Side-chain replacements in an antibody Fv modelled against a Spirosoma protein

The target is a DUF3037 domain-containing protein from Spirosoma.

Target sequence: MSSNYAGIQHILDDLDKNSFISQYDVLKYEHTTVKFQLRLQIKFIDQSVLFTNEYIGSTIRKYAFHWQQFDNQSIIRWDNAPHFPKLSSFPHHKHDYRQALEIVTDSVDISLVEVLTYIHNQLTNL

Starting Fv, numbered sequentially along each chain: VH: QVQLVESGGGVVQPGRSLRLSCAASGFTFSNYIMHWVRQTTGKGLEWVAIIGVNGFIKYYADSVKGRLTISRDNSKNTLYLQMNSLRVEDTALYYCARMVIYPEVGGVAFDIWGQGTMVTVSS VL: DIQMTQSPSTLSASVGDRVTITCRASQSIKSKLAWYQQKPGKAPNLLIYKASNLQSGVPSRFSGSGSGTEFTLTISSLQPDDFATYYCQQQYNGYTFGQGTRVEIK

Modelled complex:
């Protein structure tokens, strides 16, 4: 309870310190004793945007992280909607739109921090 | 030593096309986000476009969207600006610029600029 | 869109003067602001990044301050090499420049 409140302020503090983020907006934040929901819009220094939606209930975590260009062209989406039962990582998966055809592959149960790290590495070779 | 050199400017009539190039040397071009910026006496510096390190992510100022296209060839260390349907208001000195990231303190800036190439659009 | 307004547009000063240039954003940009110097016929040069950090090789008489919507560039003792035009640039949403401040010899 108090750790979850500290968790959102900790998340926002981390975003403020990230040199690859130009701005962010909190689109939705809800935290009760039984659920946590957070929706962010994060703009990076190359003007690309990450939309996040995380829900944590008592027994389940649902997420979608959608990285796109400013003009809404999709780059990569990570989510755990149960649409791809043949993947070894089911329900977790990654959509890659950078090819001529969309490619869906295995993904970990990915965190916001891990997504931000991935995008950081894509923005530079650092 | 670190250098950006623009070329391809000239005098053209409205509605015509022009392609600008920016040759990079003295640094690892493929590691840097790149920009085009233009300048007129009336409006000063105006940001035009940004391109990501691998050329996938592109973003444009509203004034040029749909008419100008930024691209890069990392194997040739060259940044490009394809300019189509040129208008009189596109008359400017065009600079390419390198963006640096300051990870310890945070922030970004345009630390290296070329000398510019002049584009004049007149009938 | 974030508008950047510099003041004054033109400033006359003498060598040795303390010079202050102001840049105002139409909304908060936190500290995401850079300052550039441009001499006639030359490309802009970076002076300050993230509002107050001096770029390597820039003389210590230059300093920047501010956050949110109001920012200043200060030259503590103007030198002959400092007669130029100065631009601020916000980096919070896009990369918009101010209209410039020309510093002239009195």
């Amino acid at each position: 309870m108090s750790s979850n409140y500290a968790g959102i302020q900790h998340i926002l503090d981390d975003l403020d310190k990230n040199s690859f983020i130009s701005q962010y907006d909190v689109l939705k934040y809800e935290h009760t004793t039984v659920k946590f929901q957070l929706r962010l819009q994060i703009k990076f220094i190359d003007q690309s945007v990450l939309f996040t939606n995380e829900y944590i209930g008592s027994t389940i975590r649902k997420y979608a992280f959608h990285w796109q260009q400013f003009d809404n062209q999709s780059i990569i989406r990570w989510d755990n909607a149960p649409h791809f039962p043949k993947l070894s990582s089911f329900p977790h998966h990654k959509h890659d739109y950078r090819q001529a055809l969309e490619i869906v592959t295995d993904s970990v149960d990915i965190s916001l921090v891990e997504v931000l790290t991935y995008i950081h590495n894509q923005l530079t070779n650092l | 030593q670190v250098q950006l050199v623009e070329s391809g400017g000239g005098v053209v009539q409205p509605g015509r096309s022009l392609r600008l190039s920016c040759a990079a040397s003295g640094f690892t071009f493929s590691n840097y986000i790149m920009h085009w910026v233009r300048q007129t006496t009336g409006k000063g510096l105006e940001w035009v476009a940004i391109i990501g390190v691998n050329g996938f992510i592109k973003y444009y100022a509203d004034s040029v969207k749909g008419r100008l296209t930024i691209s890069r060839d990392n194997s040739k260390n060259t940044l490009y600006l394809q300019m189509n349907s040129l208008r009189v208001e596109d008359t400017a000195l065009y600079y390419c610029a390198r963006m640096v990231i300051y990870p310890e303190v945070g922030g970004v800036a345009f630390d290296i600029w070329g000398q510019g190439t002049m584009v004049t659009v007149s009938s | 869109d974030i508008q950047m307004t510099q003041s004054p547009s033109t400033l006359s000063a003498s060598v040795g003067d303390r010079v202050t240039i102001t840049c105002r954003a139409s909304q908060s940009i936190k500290s995401k602001l850079a300052w550039y110097q441009q001499k006639p016929g030359k490309a802009p040069n970076l002076l300050i990044y993230k509002a107050s950090n001096l770029q390597s090789g820039v003389p210590s008489r230059f300093s920047g301050s501010g956050s949110g919507t109001e920012f200043t560039l200060t030259i503590s003792s103007l030198q002959p090499d400092d007669f130029a035009t100065y631009y601020c640039q916000q980096q919070y949403n896009g990369y918009t420049f101010g209209q410039g401040t020309r510093v002239e010899i009195k």

All structures, and the effects of all replacements, are computed predictions rather than measurements.

The first variant is VH Tyr59→Leu, at a CDR-H2 position that packs against target Gln47 and Phe70. Compared with the parent (the best design so far), it is predicted to be a poorer binder and is set aside. Leucine reaches the same residues, which suggests that a flat ring suits these neighbours better than a branched chain.

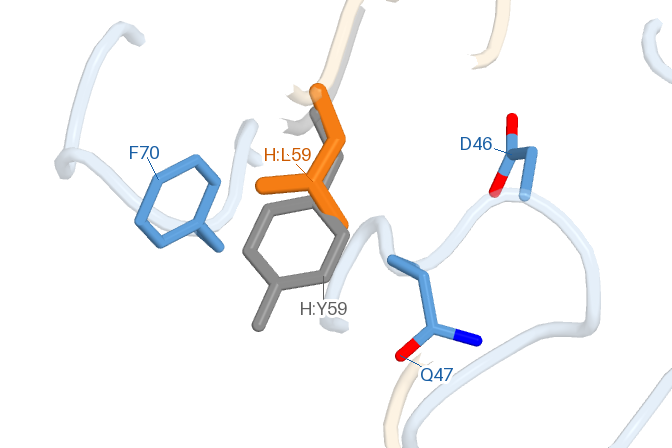
VH Tyr59→Leu near target Gln47 and Phe70, with the old side chain gray, the new one orange and target residues blue. Dashes in these pictures mark polar contacts in a single prediction; some don't hold up in repeat predictions, and the text doesn't count them.

In VH Asn31→Ala/Gly106→Ser/Val108→Tyr, the original residues respectively graze target Thr124 and Asn125, graze Ser19, and pack on Ile45. The likely result is a loss in affinity. Ala31 has no steady contact, Ser106 packs on target Ser19 and hydrogen-bonds to the Lys17 backbone, and Tyr108 still meets Ile45. Tyrosine may be too bulky here, but the replacements cannot be judged separately.

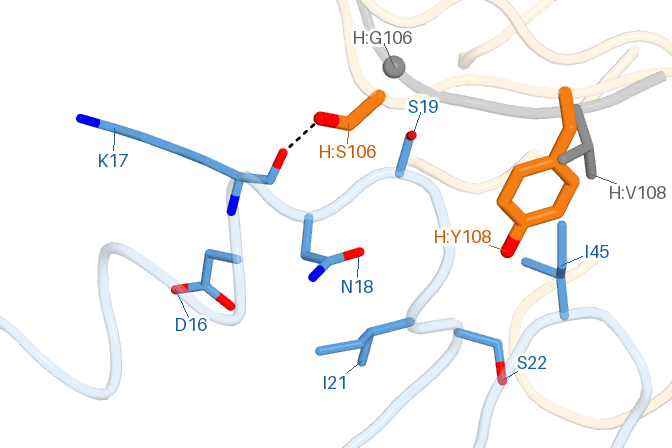
VH Val108→Tyr and Gly106→Ser with target Lys17, Ser19 and Ile45.

VH Ile101→Met/VL Tyr92→Ser alters both CDR3 loops. Ile101 packs on target Phe20 and Ile45, while Tyr92 packs on Gln23 and bonds through its backbone to Ser22. The variant ranks about level with the parent in predicted binding and is not kept. Met101 additionally reaches target Ser19 and Thr124, and Ser92 trades packing on Gln23 for a hydrogen bond. Wider contact brings no evident net benefit.

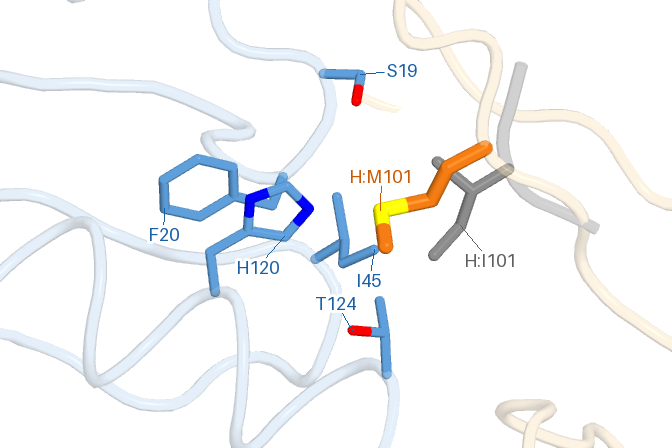
VH Ile101→Met with target Ser19, Phe20, Ile45 and Thr124.

VH Ile57→Asn/Gly107→Ala replaces an isoleucine lying against target Asp46, Ser48, Trp67 and Ile75, and a glycine that brushes Ser19. In silico, the pair should lower affinity sharply. No reliable complex emerges, so there are no new contacts to read. Either the loss of nonpolar packing or a restriction of the CDR-H3 backbone could be responsible.

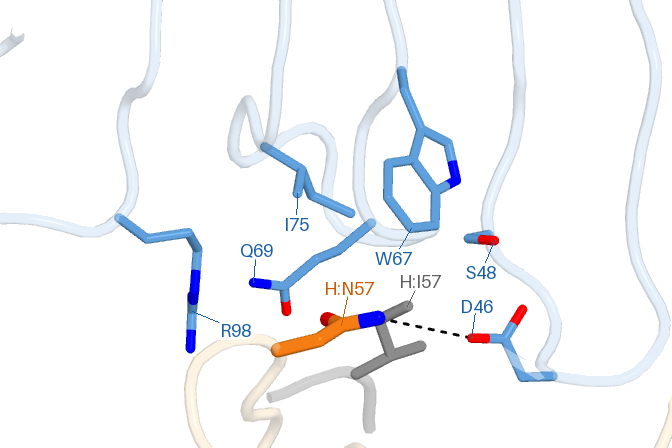
VH Ile57→Asn with target Asp46, Ser48, Trp67 and Ile75.

Next comes VH Asn31→Ser/VL Lys30→Asn/Lys32→Tyr. Asn31 grazes target Thr124 and Asn125, Lys30 forms a salt bridge with Asp16, and Lys32 packs on Ser22 and bonds to the Ile21 backbone. Against the parent, this is predicted to make a poorer binder. Ser31 stays peripheral, both lysine bonds disappear, and the Fv shifts. VL Tyr92 gains bonds to target Gln23 and Lys43, but VH loses some packing on Ile45, Asp46 and Gln47. The lysines plausibly help hold the orientation.

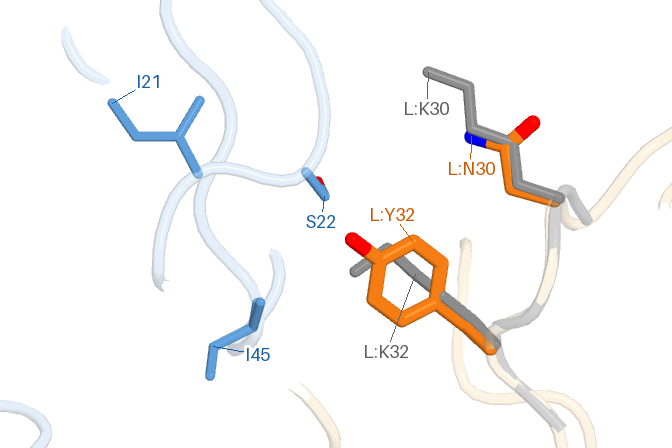
VL Lys32→Tyr and Lys30→Asn near target Ile21 and Ser22, with the parent laid onto the variant's pose.

VH Ile57→Asn/Tyr59→Phe changes the CDR-H2 residues facing the target's Trp67 patch and its Gln47 and Phe70. There is probably no real difference in affinity, and the parent stands. Phe59 keeps the ring's packing, while Asn57 gives up Ser48, Trp67 and Ile75 but hydrogen-bonds to Asp46. Asparagine can thus be accommodated, which casts suspicion on Gly107→Ala in the earlier pair, unless Phe59 compensates here.

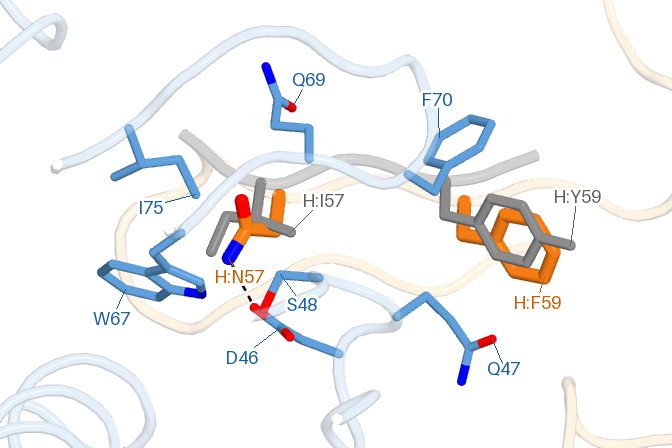
VH Ile57→Asn and Tyr59→Phe with target Asp46, Gln47, Trp67 and Phe70.

VH Ile57→Gly/VL Tyr95→Ser removes the same isoleucine along with a tyrosine that bonds to the backbone of target Ile45. Beside the parent, the variant ranks far lower in predicted binding. Its position on the target is uncertain. Glycine offers neither packing nor a side-chain bond, and serine is probably too short to replace tyrosine, so neighbouring supports may fail together.

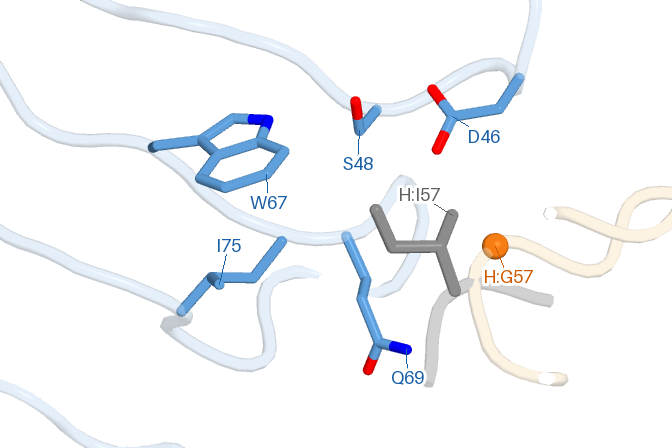
VH Ile57→Gly with target Asp46, Ser48, Trp67 and Ile75.

VH Ile57→Leu/Tyr59→Met places aliphatic side chains at both CDR-H2 sites, where the parent meets target Trp67, Phe70 and their neighbours. By computation, affinity should fall steeply. No dependable pose is found. Position 59 again lacks a ring and leucine branches differently from isoleucine, so hydrophobicity without the matching shape appears insufficient.

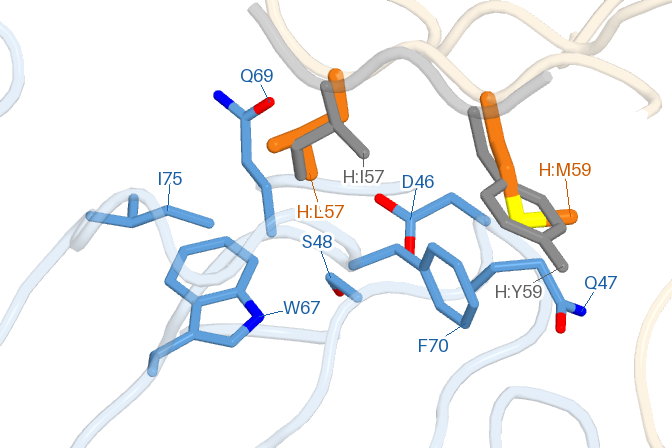
VH Ile57→Leu and Tyr59→Met with target Gln47, Trp67, Phe70 and Ile75.

VH Ile33→Trp enlarges a CDR-H1 residue that packs on target Ile45. This single replacement is predicted to leave a far poorer binder than the parent. The Fv no longer docks convincingly. VH Met99, Ile101 and Val108 also surround that target residue, probably leaving too little room for an indole ring.

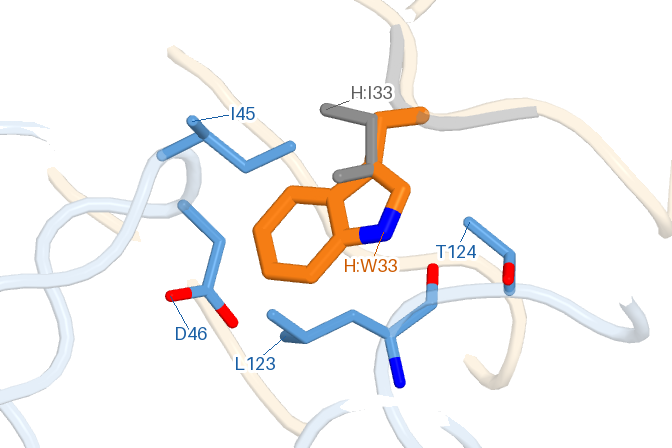
VH Ile33→Trp near target Ile45 and Asp46, with the variant laid onto the parent's pose.

In VH Met99→Tyr/Ile101→Tyr/VL Tyr92→Leu, both original VH residues touch target Ile45, Ile101 also touches Phe20, and VL Tyr92 lies along Ser22 and Gln23. A large loss in affinity is expected. The modelled complex is too uncertain to interpret, though crowding around Ile45 by the added rings is a reasonable guess.

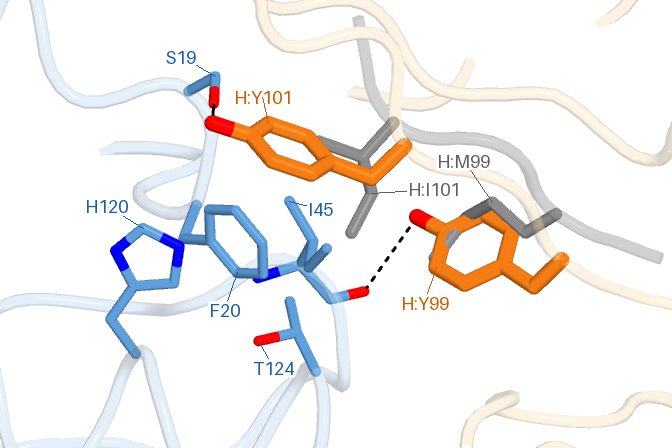
VH Ile101→Tyr and Met99→Tyr with target Phe20 and Ile45.

VH Ile101→Tyr/VL Tyr95→Phe alters the contact with target Phe20 and Ile45 and deletes the hydroxyl that bonds to the Ile45 backbone. In predicted binding, the variant falls far below the parent. Again no trustworthy pose results. Tyr101 is shared with the preceding variant, and a missing Tyr95 hydroxyl with an earlier one, so both remain suspect.

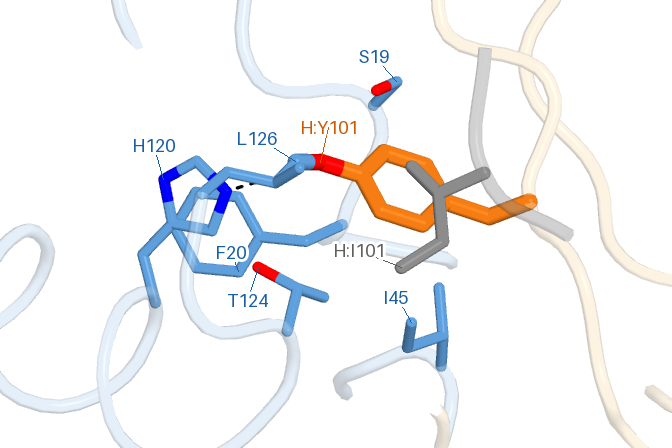
VH Ile101→Tyr with target Ser19, Phe20 and Ile45.

VH Asn31→Arg/Tyr59→His/Pro103→Glu changes the tyrosine on target Gln47 and Phe70, together with residues that only skim Thr124 and Asn125 (Asn31) and Ser19 (Pro103). In silico, this should raise affinity, and the variant becomes the parent. Arg31 lightly touches target Thr124 and Leu126, His59 preserves the ring contacts, and Glu103 packs on Phe20. Closer engagement by CDR-H3 may contribute, although no replacement can be credited alone.

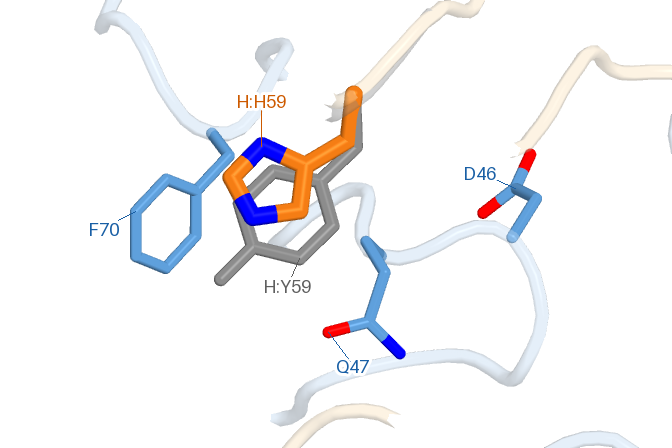
VH Tyr59→His with target Asp46, Gln47 and Phe70.

VH Ile101→Val shortens the side chain on target Phe20 and Ile45 by one carbon. Against the new parent, it is predicted to give a better binder and is carried forward. Val101 keeps Phe20, releases Ile45 and reaches Ser19. The smaller residue may let CDR-H3 settle closer to this target loop, consistent with the poor showing of the Tyr101 variants.

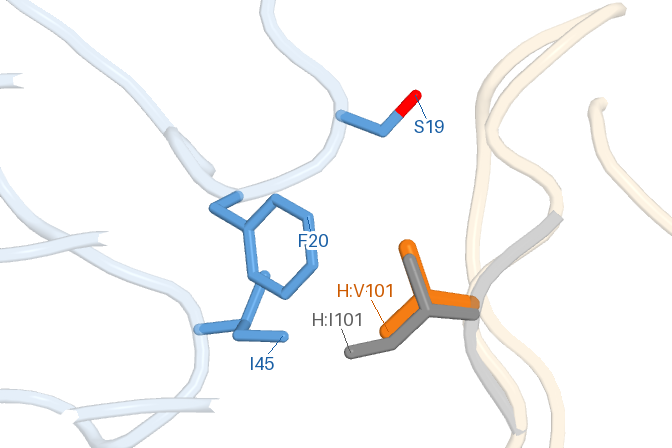
VH Ile101→Val with target Ser19, Phe20 and Ile45.

In VH Phe56→Tyr/Gly106→His, the parent's phenylalanine packs on target Ile75 and Arg98, and its glycine scarcely reaches Ser19. The probable result is a gain in affinity, and both replacements are retained. Tyr56 keeps its packing and bonds through its backbone to target Gln69. His106 packs on Lys17 and Ser19, hydrogen-bonding to the backbone of the former and to the latter. VH Glu103 also gains a bond to Ser19, while VH Asn54 loses one to Asn125 and VH Val101 and Tyr102 let go of Ser19. Histidine's polar ring seems well matched to this edge, but Tyr56 may share the credit.

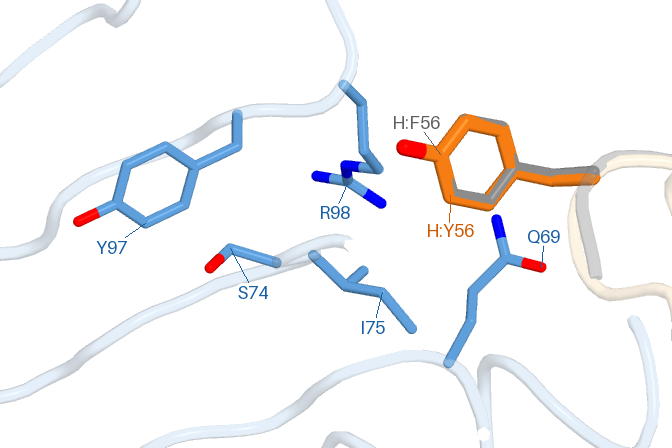
VH Phe56→Tyr with target Gln69, Ile75 and Arg98.

VH Glu103→Ser shortens a residue that now bonds to target Ser19 through both backbone and side chain. The variant ranks below the parent in predicted binding. Ser103 keeps only the backbone bond. Although VH Glu104 and Val105 gain backbone bonds to Ser19, His106 loses its bond there and its hold on Lys17. Glutamate therefore seems to help organize the loop.

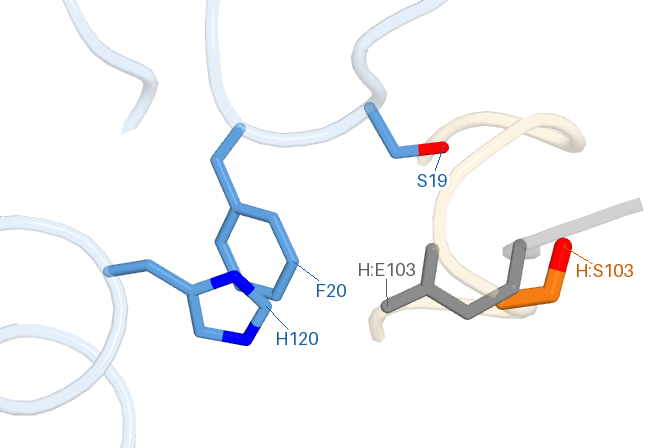
VH Glu103→Ser with target Ser19 and Phe20.

VH Val101→Ile/VL Lys30→Tyr restores isoleucine beside target Phe20 and replaces the lysine paired with Asp16. By computation, affinity should drop greatly. Ile101 regains target Ile45, but Tyr30 finds no steady partner. VH Lys58 also loses a backbone bond to Gln69, and VL Tyr95 its packing on Gln47. Undoing the valine gain probably explains part of the drop, and the broken salt bridge may add to it.

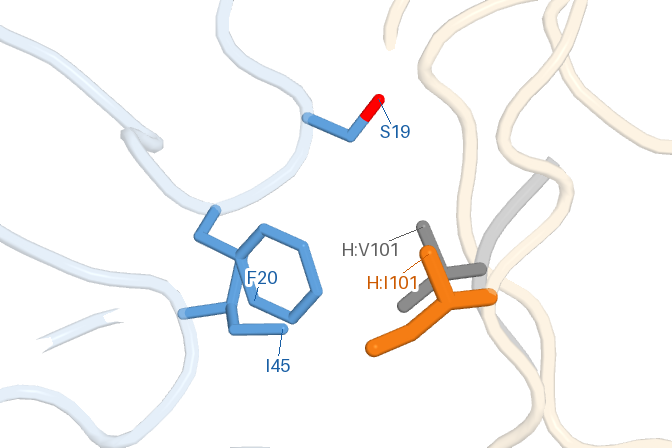
VH Val101→Ile with target Ser19, Phe20 and Ile45.

VH His106→Val exchanges the ring that packs on and bonds to target Lys17 and Ser19 for a nonpolar side chain. Against the parent, it is predicted to leave a poorer binder. Val106 retains the packing but neither hydrogen bond, and VH Glu103 loses its side-chain bond to Ser19. Positions 103 and 106 appear to support each other.

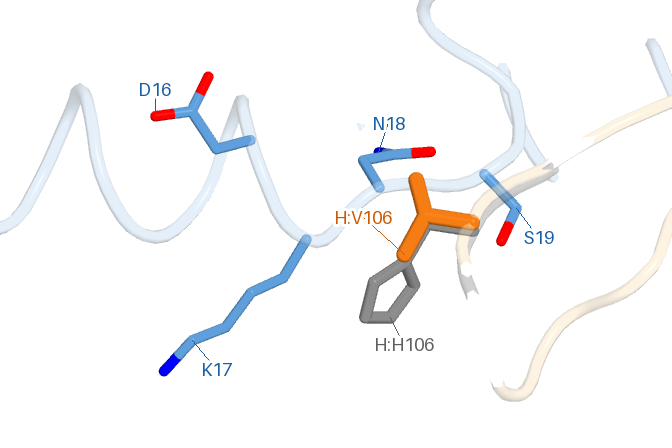
VH His106→Val with target Lys17 and Ser19.

The best design overall carries VH Asn31→Arg/Phe56→Tyr/Tyr59→His/Ile101→Val/Pro103→Glu/Gly106→His, with VL unchanged. It has a confidently modelled interface and is predicted to bind far better than the starting Fv.

Final sequence: VH: QVQLVESGGGVVQPGRSLRLSCAASGFTFSRYIMHWVRQTTGKGLEWVAIIGVNGYIKHYADSVKGRLTISRDNSKNTLYLQMNSLRVEDTALYYCARMVVYEEVHGVAFDIWGQGTMVTVSS VL: DIQMTQSPSTLSASVGDRVTITCRASQSIKSKLAWYQQKPGKAPNLLIYKASNLQSGVPSRFSGSGSGTEFTLTISSLQPDDFATYYCQQQYNGYTFGQGTRVEIK

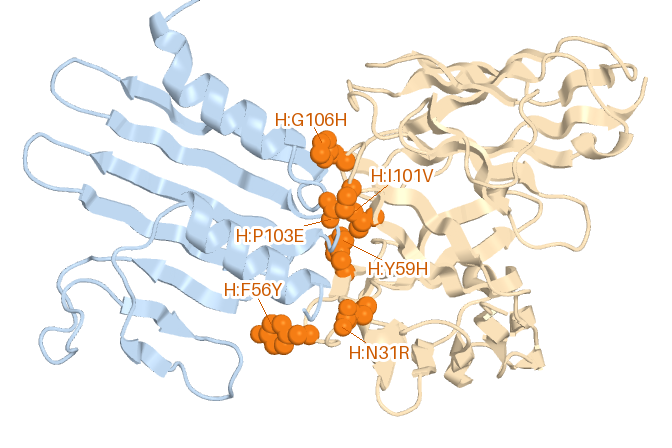
The final complex, with the target pale blue, the Fv pale orange and side chains that differ from the start as orange spheres.

The predictions favor surrounding target Ile45 with aliphatic side chains of modest size at VH 33, 99 and 108, with valine at VH 101 against Phe20. They favor a ring at VH 59 for target Gln47 and Phe70, and another at VH 56 for Ile75 and Arg98. Isoleucine serves at VH 57 beside Trp67, although asparagine is tolerated alongside Phe59. At target Lys17 and Ser19, the preference is for the hydrogen-bonding pair VH Glu103 and His106.

On evidence from combined replacements, the predictions also favor keeping VH Gly107, VL Lys30 for target Asp16, and VL Lys32 and Tyr95 for the backbones of Ile21 and Ile45. They disfavor bulky aromatics around Ile45, aliphatic residues at VH 59, and replacements that break the polar network at Ser19.